Client: This site on a grass thioredoxin mixes exposed hydrophobic side chains with charges of both signs. How can an antibody Fv suit both?

Target: MASEEGQVIACHTKAEFESQMNKAKDAGKLVVIDFTASWCGPCRFIAPVFVELAKKFTNAIFLKVDVDELKEVAAEYKIEAMPSFIFIKNGNKVDTIVGARKEEILAKVEQHAATASA

Starting Fv: VH: QVHLVQSGAEVKEPGSSVTVSCKASGGTFRKFHISWVRQAPGQGLEWMGGIILVFGKITSAQRFQGRVTFTADESTTTVYMDLSSLRSDDTAVYYCARNVNFFGFYPNDDDDDDLNSWGQGTLVTVSS VL: EIVMTQSPATLSLSSGERATLSCRASRSVEPFLAWYQQKPGQAPRLLIYDASNRATGFSARFAGSGSGTEFTLTISSLQSEDSAIYYCQQLFEYHPYTFGQGTKVEIK

Consultant: It must cover greasy surface without stranding polar groups. Every structure and outcome here is computed, not measured. Binder residues are marked VH or VL, numbered sequentially along each chain; unmarked residues are the target's.

Client: VL Phe32 packs against Pro42, Phe45 and Ala100, and VL Tyr94 against Ala81. Any binding benefit from VL Phe32→Thr with VL Tyr94→Thr?

Consultant: None; the pair is a predicted liability. No reliable pose emerges. Threonine probably covers too little surface, though either substitution could be responsible.

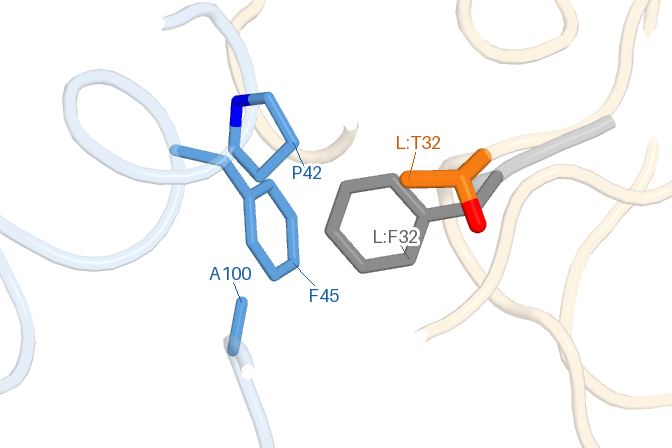
VL Phe32→Thr beside Pro42, Phe45 and Ala100, with old side chain gray, new orange and target residues blue. In every panel, a dashed line is a polar contact in that particular model; the text counts only contacts that most of the models share.

Client: VH Phe55 lies against Val67 and Ile79 through Met82, while VH Gly104 has no steady contact. Does VH Phe55→Ile with VH Gly104→Leu weaken the hold?

Consultant: Yes, the predicted hold is reduced, and the pose is uncertain. Isoleucine may fit that patch poorly, or leucine may crowd the loop.

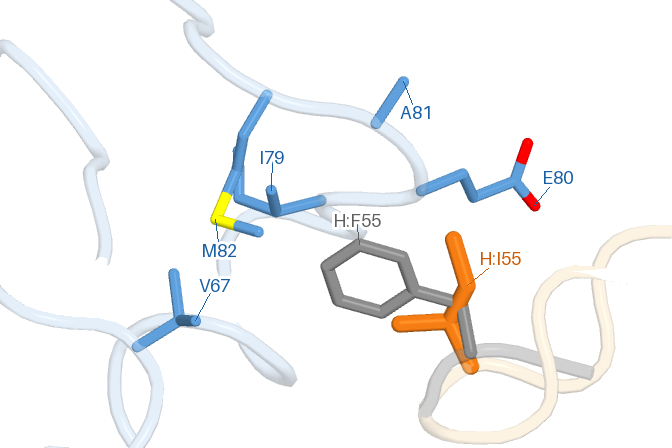
VH Phe55→Ile beside Val67 and Ile79 through Met82.

Client: Neither VH Phe102 nor VH Asp109 steadily touches the target. How does VH Phe102→Tyr with VH Asp109→Ser look?

Consultant: Promising: predicted binding improves, making this the current lead. VH Tyr102 packs against Trp39 and hydrogen-bonds to the Met82 backbone, while VH Ser109 stays unengaged. The hydroxyl plausibly anchors the ring, though the substitutions aren't separated.

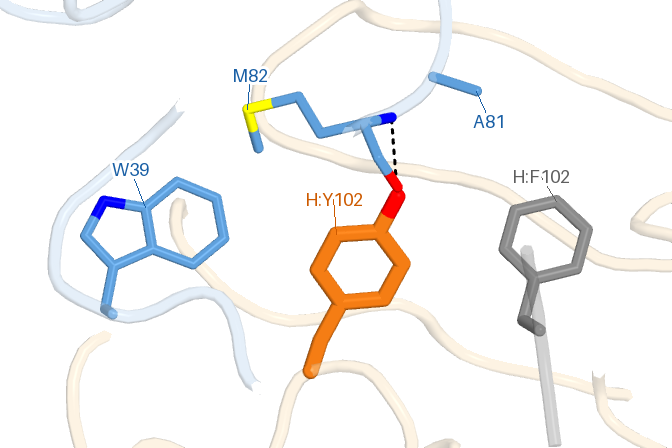
VH Phe102→Tyr beside Trp39, Ala81 and Met82.

Client: VH Phe103 grazes Trp39 and Gly41; VL Tyr97 has no steady contact. Is VH Phe103→Gln with VL Tyr97→Phe worth pursuing?

Consultant: No, it is predicted to bind far worse, with no dependable placement. Such sparse contacts don't explain the drop.

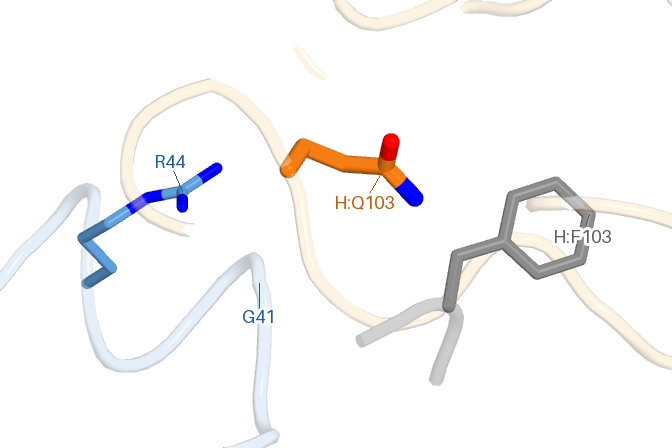
VH Phe103→Gln beside Gly41 and Arg44.

Client: What would you expect from VH Phe103→Lys alone, replacing that same grazing ring?

Consultant: Expect weaker binding, and no clear pose. Lysine's positive charge may be unwelcome near Arg44.

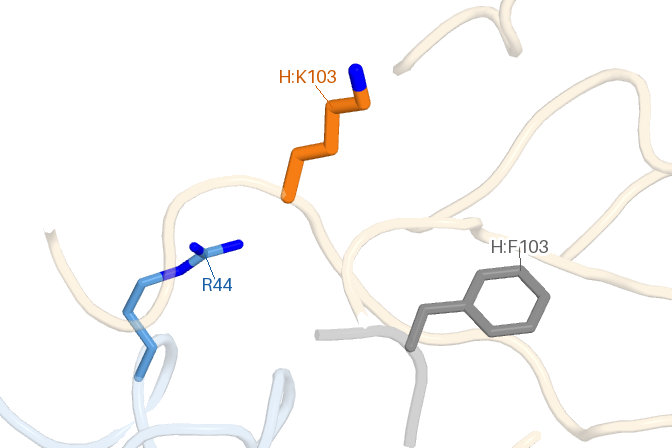
VH Phe103→Lys beside Arg44.

Client: VH Tyr106 now rests on Arg44, and VH Pro107 has no steady partner. Which way does affinity shift with VH Tyr106→Asn, VH Pro107→Asp and, again, VH Phe103→Gln?

Consultant: Upward, by prediction; this becomes the current lead. VH Asn106 keeps the Arg44 contact, VH Gln103 and VH Asp107 brush Trp39, and VL Phe92 leaves Arg101. A more polar, acidic loop may suit Arg44's surroundings, but no single substitution earns the credit.

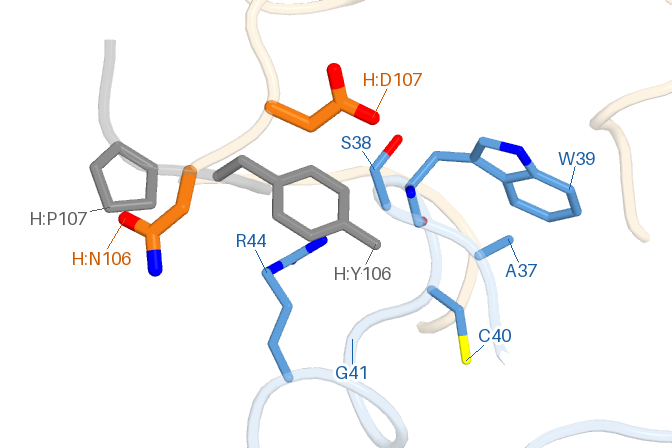
VH Tyr106→Asn and VH Pro107→Asp beside Ala37 through Gly41 and Arg44.

Client: VH His33 began against Trp39 but no longer touches it steadily. Any benefit from VH His33→Ala?

Consultant: Yes, a predicted benefit, and it joins the current lead. Alanine has no steady contact either, but VL Phe92 regains Arg101. The effect seems indirect, perhaps from giving neighboring loops room.

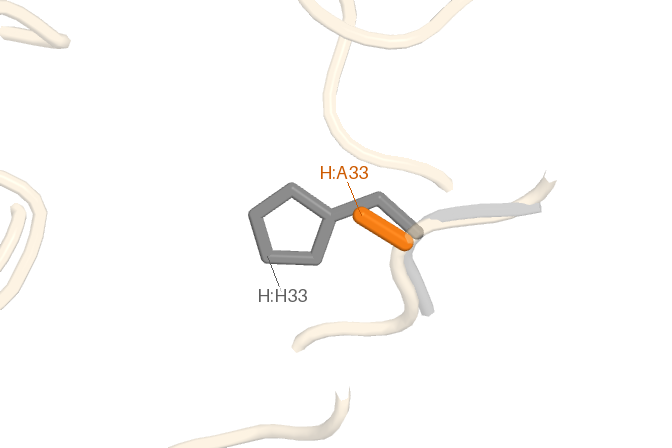
VH His33→Ala, with no target residue close enough to draw.

Client: VH Lys31 packs against Trp39, VH Phe55 covers its patch, and VL Glu30 skims Ala100 and Lys102. Do VH Lys31→Asn, VH Phe55→Tyr and VL Glu30→Asp together loosen the hold?

Consultant: Yes, the modelled hold is greatly reduced, with no trustworthy pose. A hydroxyl may suit that patch badly, or asparagine may lose the Trp39 packing; the causes are entangled.

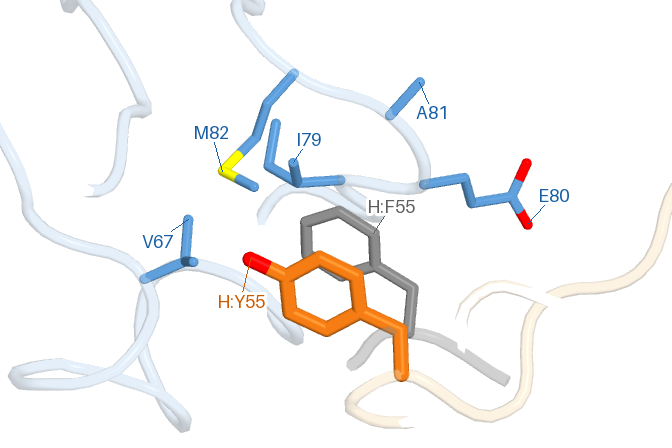
VH Phe55→Tyr beside Val67 and Ile79 through Met82.

Client: VH Phe105 leans on Arg44. How does VH Phe105→Met look?

Consultant: Unremarkable, with predicted binding about unchanged, so it isn't kept. Methionine only brushes Arg44, suggesting the ring's packing contributes little.

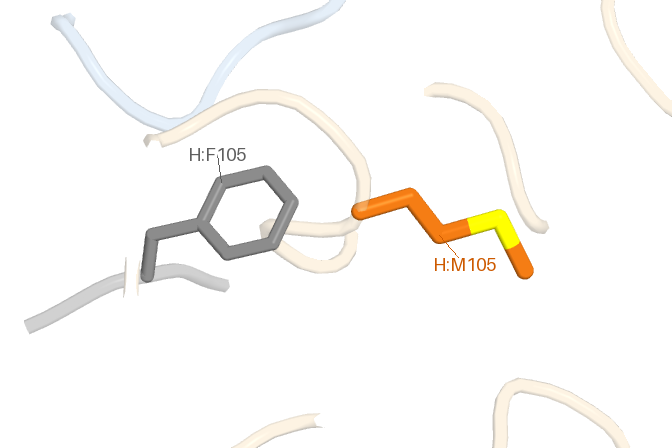
VH Phe105→Met, with no target residue close enough to draw.

Client: VH Gly104 now grazes Trp39, and VL Phe32 still covers Pro42, Phe45 and Ala100. Is VH Gly104→Phe with VL Phe32→Tyr worth pursuing?

Consultant: No, predicted binding is much worse, and the pose is unresolved. A ring could crowd the loop, or the hydroxyl could be stranded against nonpolar surface.

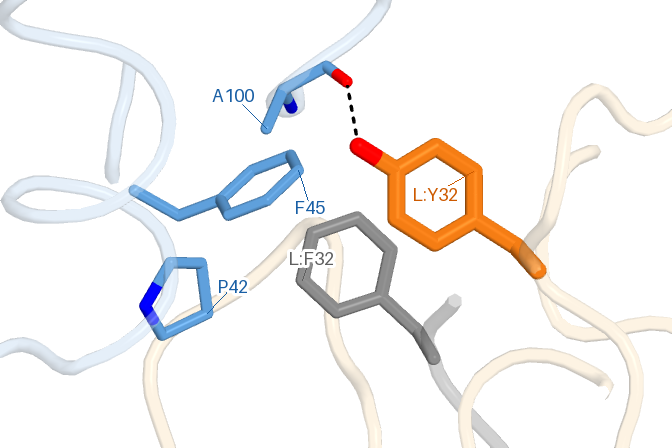
VL Phe32→Tyr beside Pro42, Phe45 and Ala100.

Client: VH Tyr102 packs against Trp39 and Met82 and bonds to the latter's backbone. What would you expect from VH Tyr102→Ala?

Consultant: Expect far weaker binding, with no convincing pose. This lone substitution removes both ring and hydroxyl, supporting the tyrosine's role as an anchor.

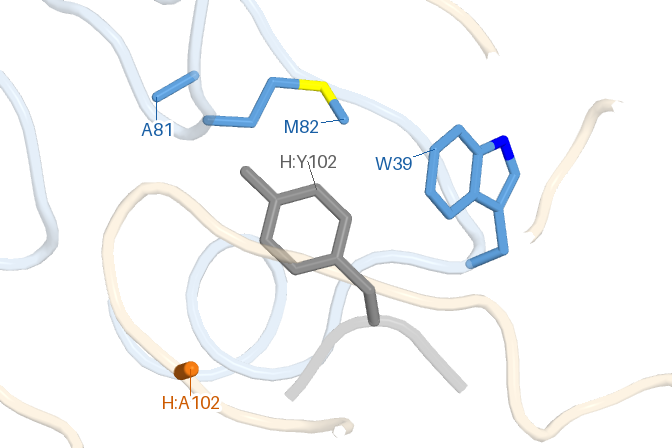
VH Tyr102→Ala beside Trp39, Ala81 and Met82.

Client: Take that same tyrosine and the glycine grazing Trp39. Which way does VH Tyr102→Thr with VH Gly104→Arg move affinity?

Consultant: Sharply downward, in the prediction. Threonine only skims Trp39, arginine brushes Trp39 and Cys40, and VH Ile52 loses its packing on Ala81. Threonine's hydroxyl probably cannot reach the Met82 backbone, though arginine may share the blame.

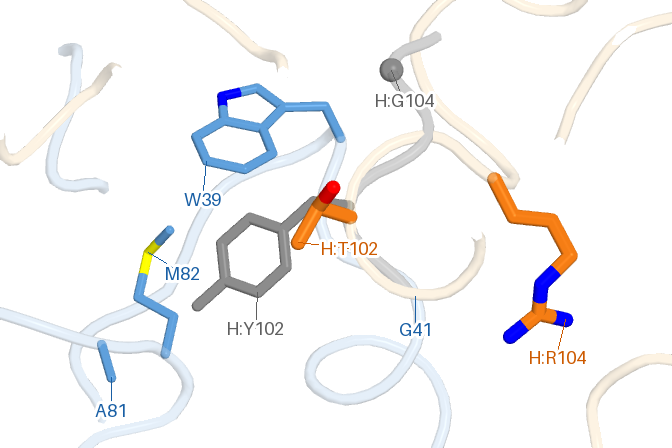
VH Tyr102→Thr and VH Gly104→Arg beside Trp39, Gly41, Ala81 and Met82.

Client: With VH Gly104 near Trp39 and VH Phe105 on Arg44, any benefit from VH Gly104→Ala plus VH Phe105→Tyr?

Consultant: No predicted benefit or harm, so the current lead stands. Alanine grazes Trp39 and tyrosine packs against Gly41 and Arg44, but VL Glu93 loses its salt bridge to Arg101. Gains and losses may cancel.

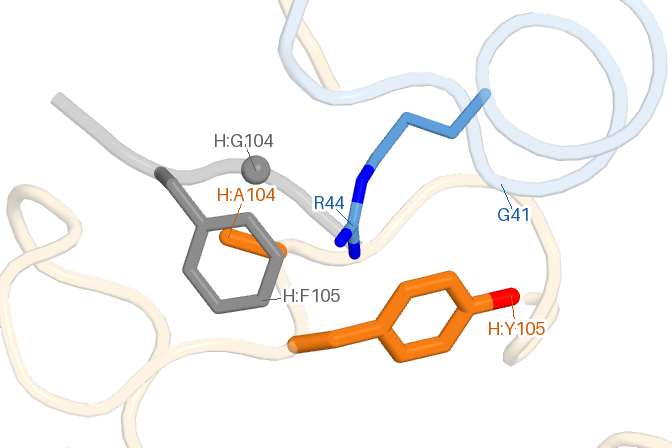
VH Gly104→Ala and VH Phe105→Tyr beside Gly41 and Arg44.

Client: VH Lys57 salt-bridges Glu80, VH Asn101 touches Pro42 and bonds backbone-to-backbone with Gly41, and VH Tyr102 holds Trp39 and Met82. Do VH Lys57→His, VH Asn101→Lys and VH Tyr102→Ile reduce the hold?

Consultant: Yes, the computed hold falls steeply, leaving no credible pose. Losing the tyrosine could suffice, and mostly neutral histidine probably pairs poorly with Glu80.

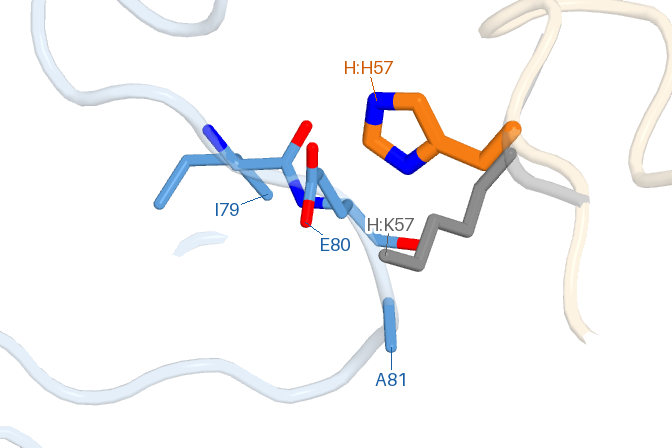
VH Lys57→His beside Ile79, Glu80 and Ala81.

Client: VL Phe92 rests on Arg101, and VL Phe32 on Pro42, Phe45 and Ala100. How does VL Phe32→Tyr with VL Phe92→Tyr look?

Consultant: Very poor; predicted binding deteriorates badly and the placement is uncertain. Burying an unpaired hydroxyl is costly, which could explain both VL Tyr32 variants, though neither isolates it.

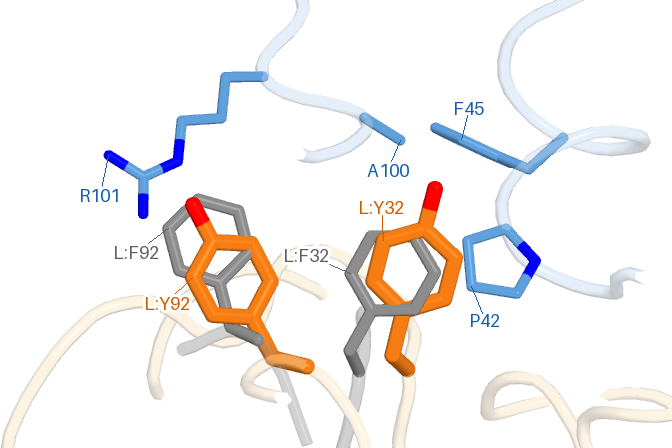
VL Phe32→Tyr and VL Phe92→Tyr beside Pro42, Phe45, Ala100 and Arg101.

Client: Neither VH Gly56 nor VL Tyr97 has a steady target contact. Is VH Gly56→Glu with VL Tyr97→Phe worth pursuing?

Consultant: Yes, it is predicted to bind better and becomes the current lead. Neither new residue engages the target, but VH Gln103 gains a backbone-to-backbone hydrogen bond with Trp39, and VL Tyr94 packs against Val98. The loops may settle differently. VH Gln103 and VL Phe97 fared badly together earlier, so context evidently matters.

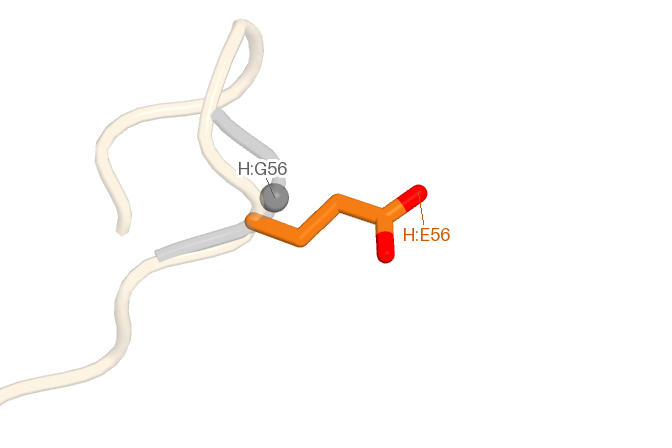
VH Gly56→Glu, with no target residue close enough to draw.

Client: Which design is best overall?

Consultant: That last one, predicted to bind far better than the start, with moderate confidence in its interface. It carries VH Ala33, Glu56, Tyr102, Gln103, Asn106, Asp107 and Ser109, plus VL Phe97.

Final Fv: VH: QVHLVQSGAEVKEPGSSVTVSCKASGGTFRKFAISWVRQAPGQGLEWMGGIILVFEKITSAQRFQGRVTFTADESTTTVYMDLSSLRSDDTAVYYCARNVNYQGFNDNSDDDDDLNSWGQGTLVTVSS VL: EIVMTQSPATLSLSSGERATLSCRASRSVEPFLAWYQQKPGQAPRLLIYDASNRATGFSARFAGSGSGTEFTLTISSLQSEDSAIYYCQQLFEYHPFTFGQGTKVEIK

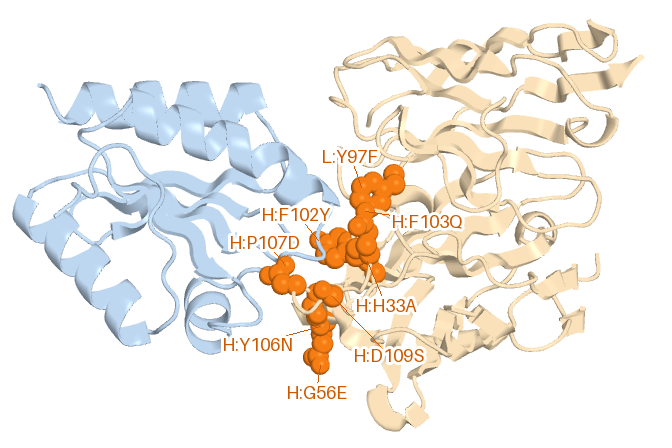
The final complex, with target pale blue, binder pale orange and changed side chains as orange spheres.

Client: What does this target want from a binder?

Consultant: The predictions favor tyrosine at VH 102, covering Trp39 and bonding to the Met82 backbone. They also favor keeping VH Phe55 on the patch around Ile79 and VL Phe32 on Pro42, Phe45 and Ala100, although those were only changed alongside other positions.

Around these rings, the best model pairs charges: VH Lys57 with Glu80, VH Arg30 with Asp68, and VL Glu93 with Arg101. Polar loop residues add hydrogen bonds: VH Asn101 to Gly41, VH Gln103 to Trp39 and Arg44, and VH Asp107 to Ser38. Alanine is preferred over histidine at VH 33, while VH 105 tolerates methionine.

The predictions argue against shrinking VH Tyr102 or placing lysine at VH 103 and, more tentatively, against bulk at VH 104 or added hydroxyls on VH Phe55 and VL Phe32.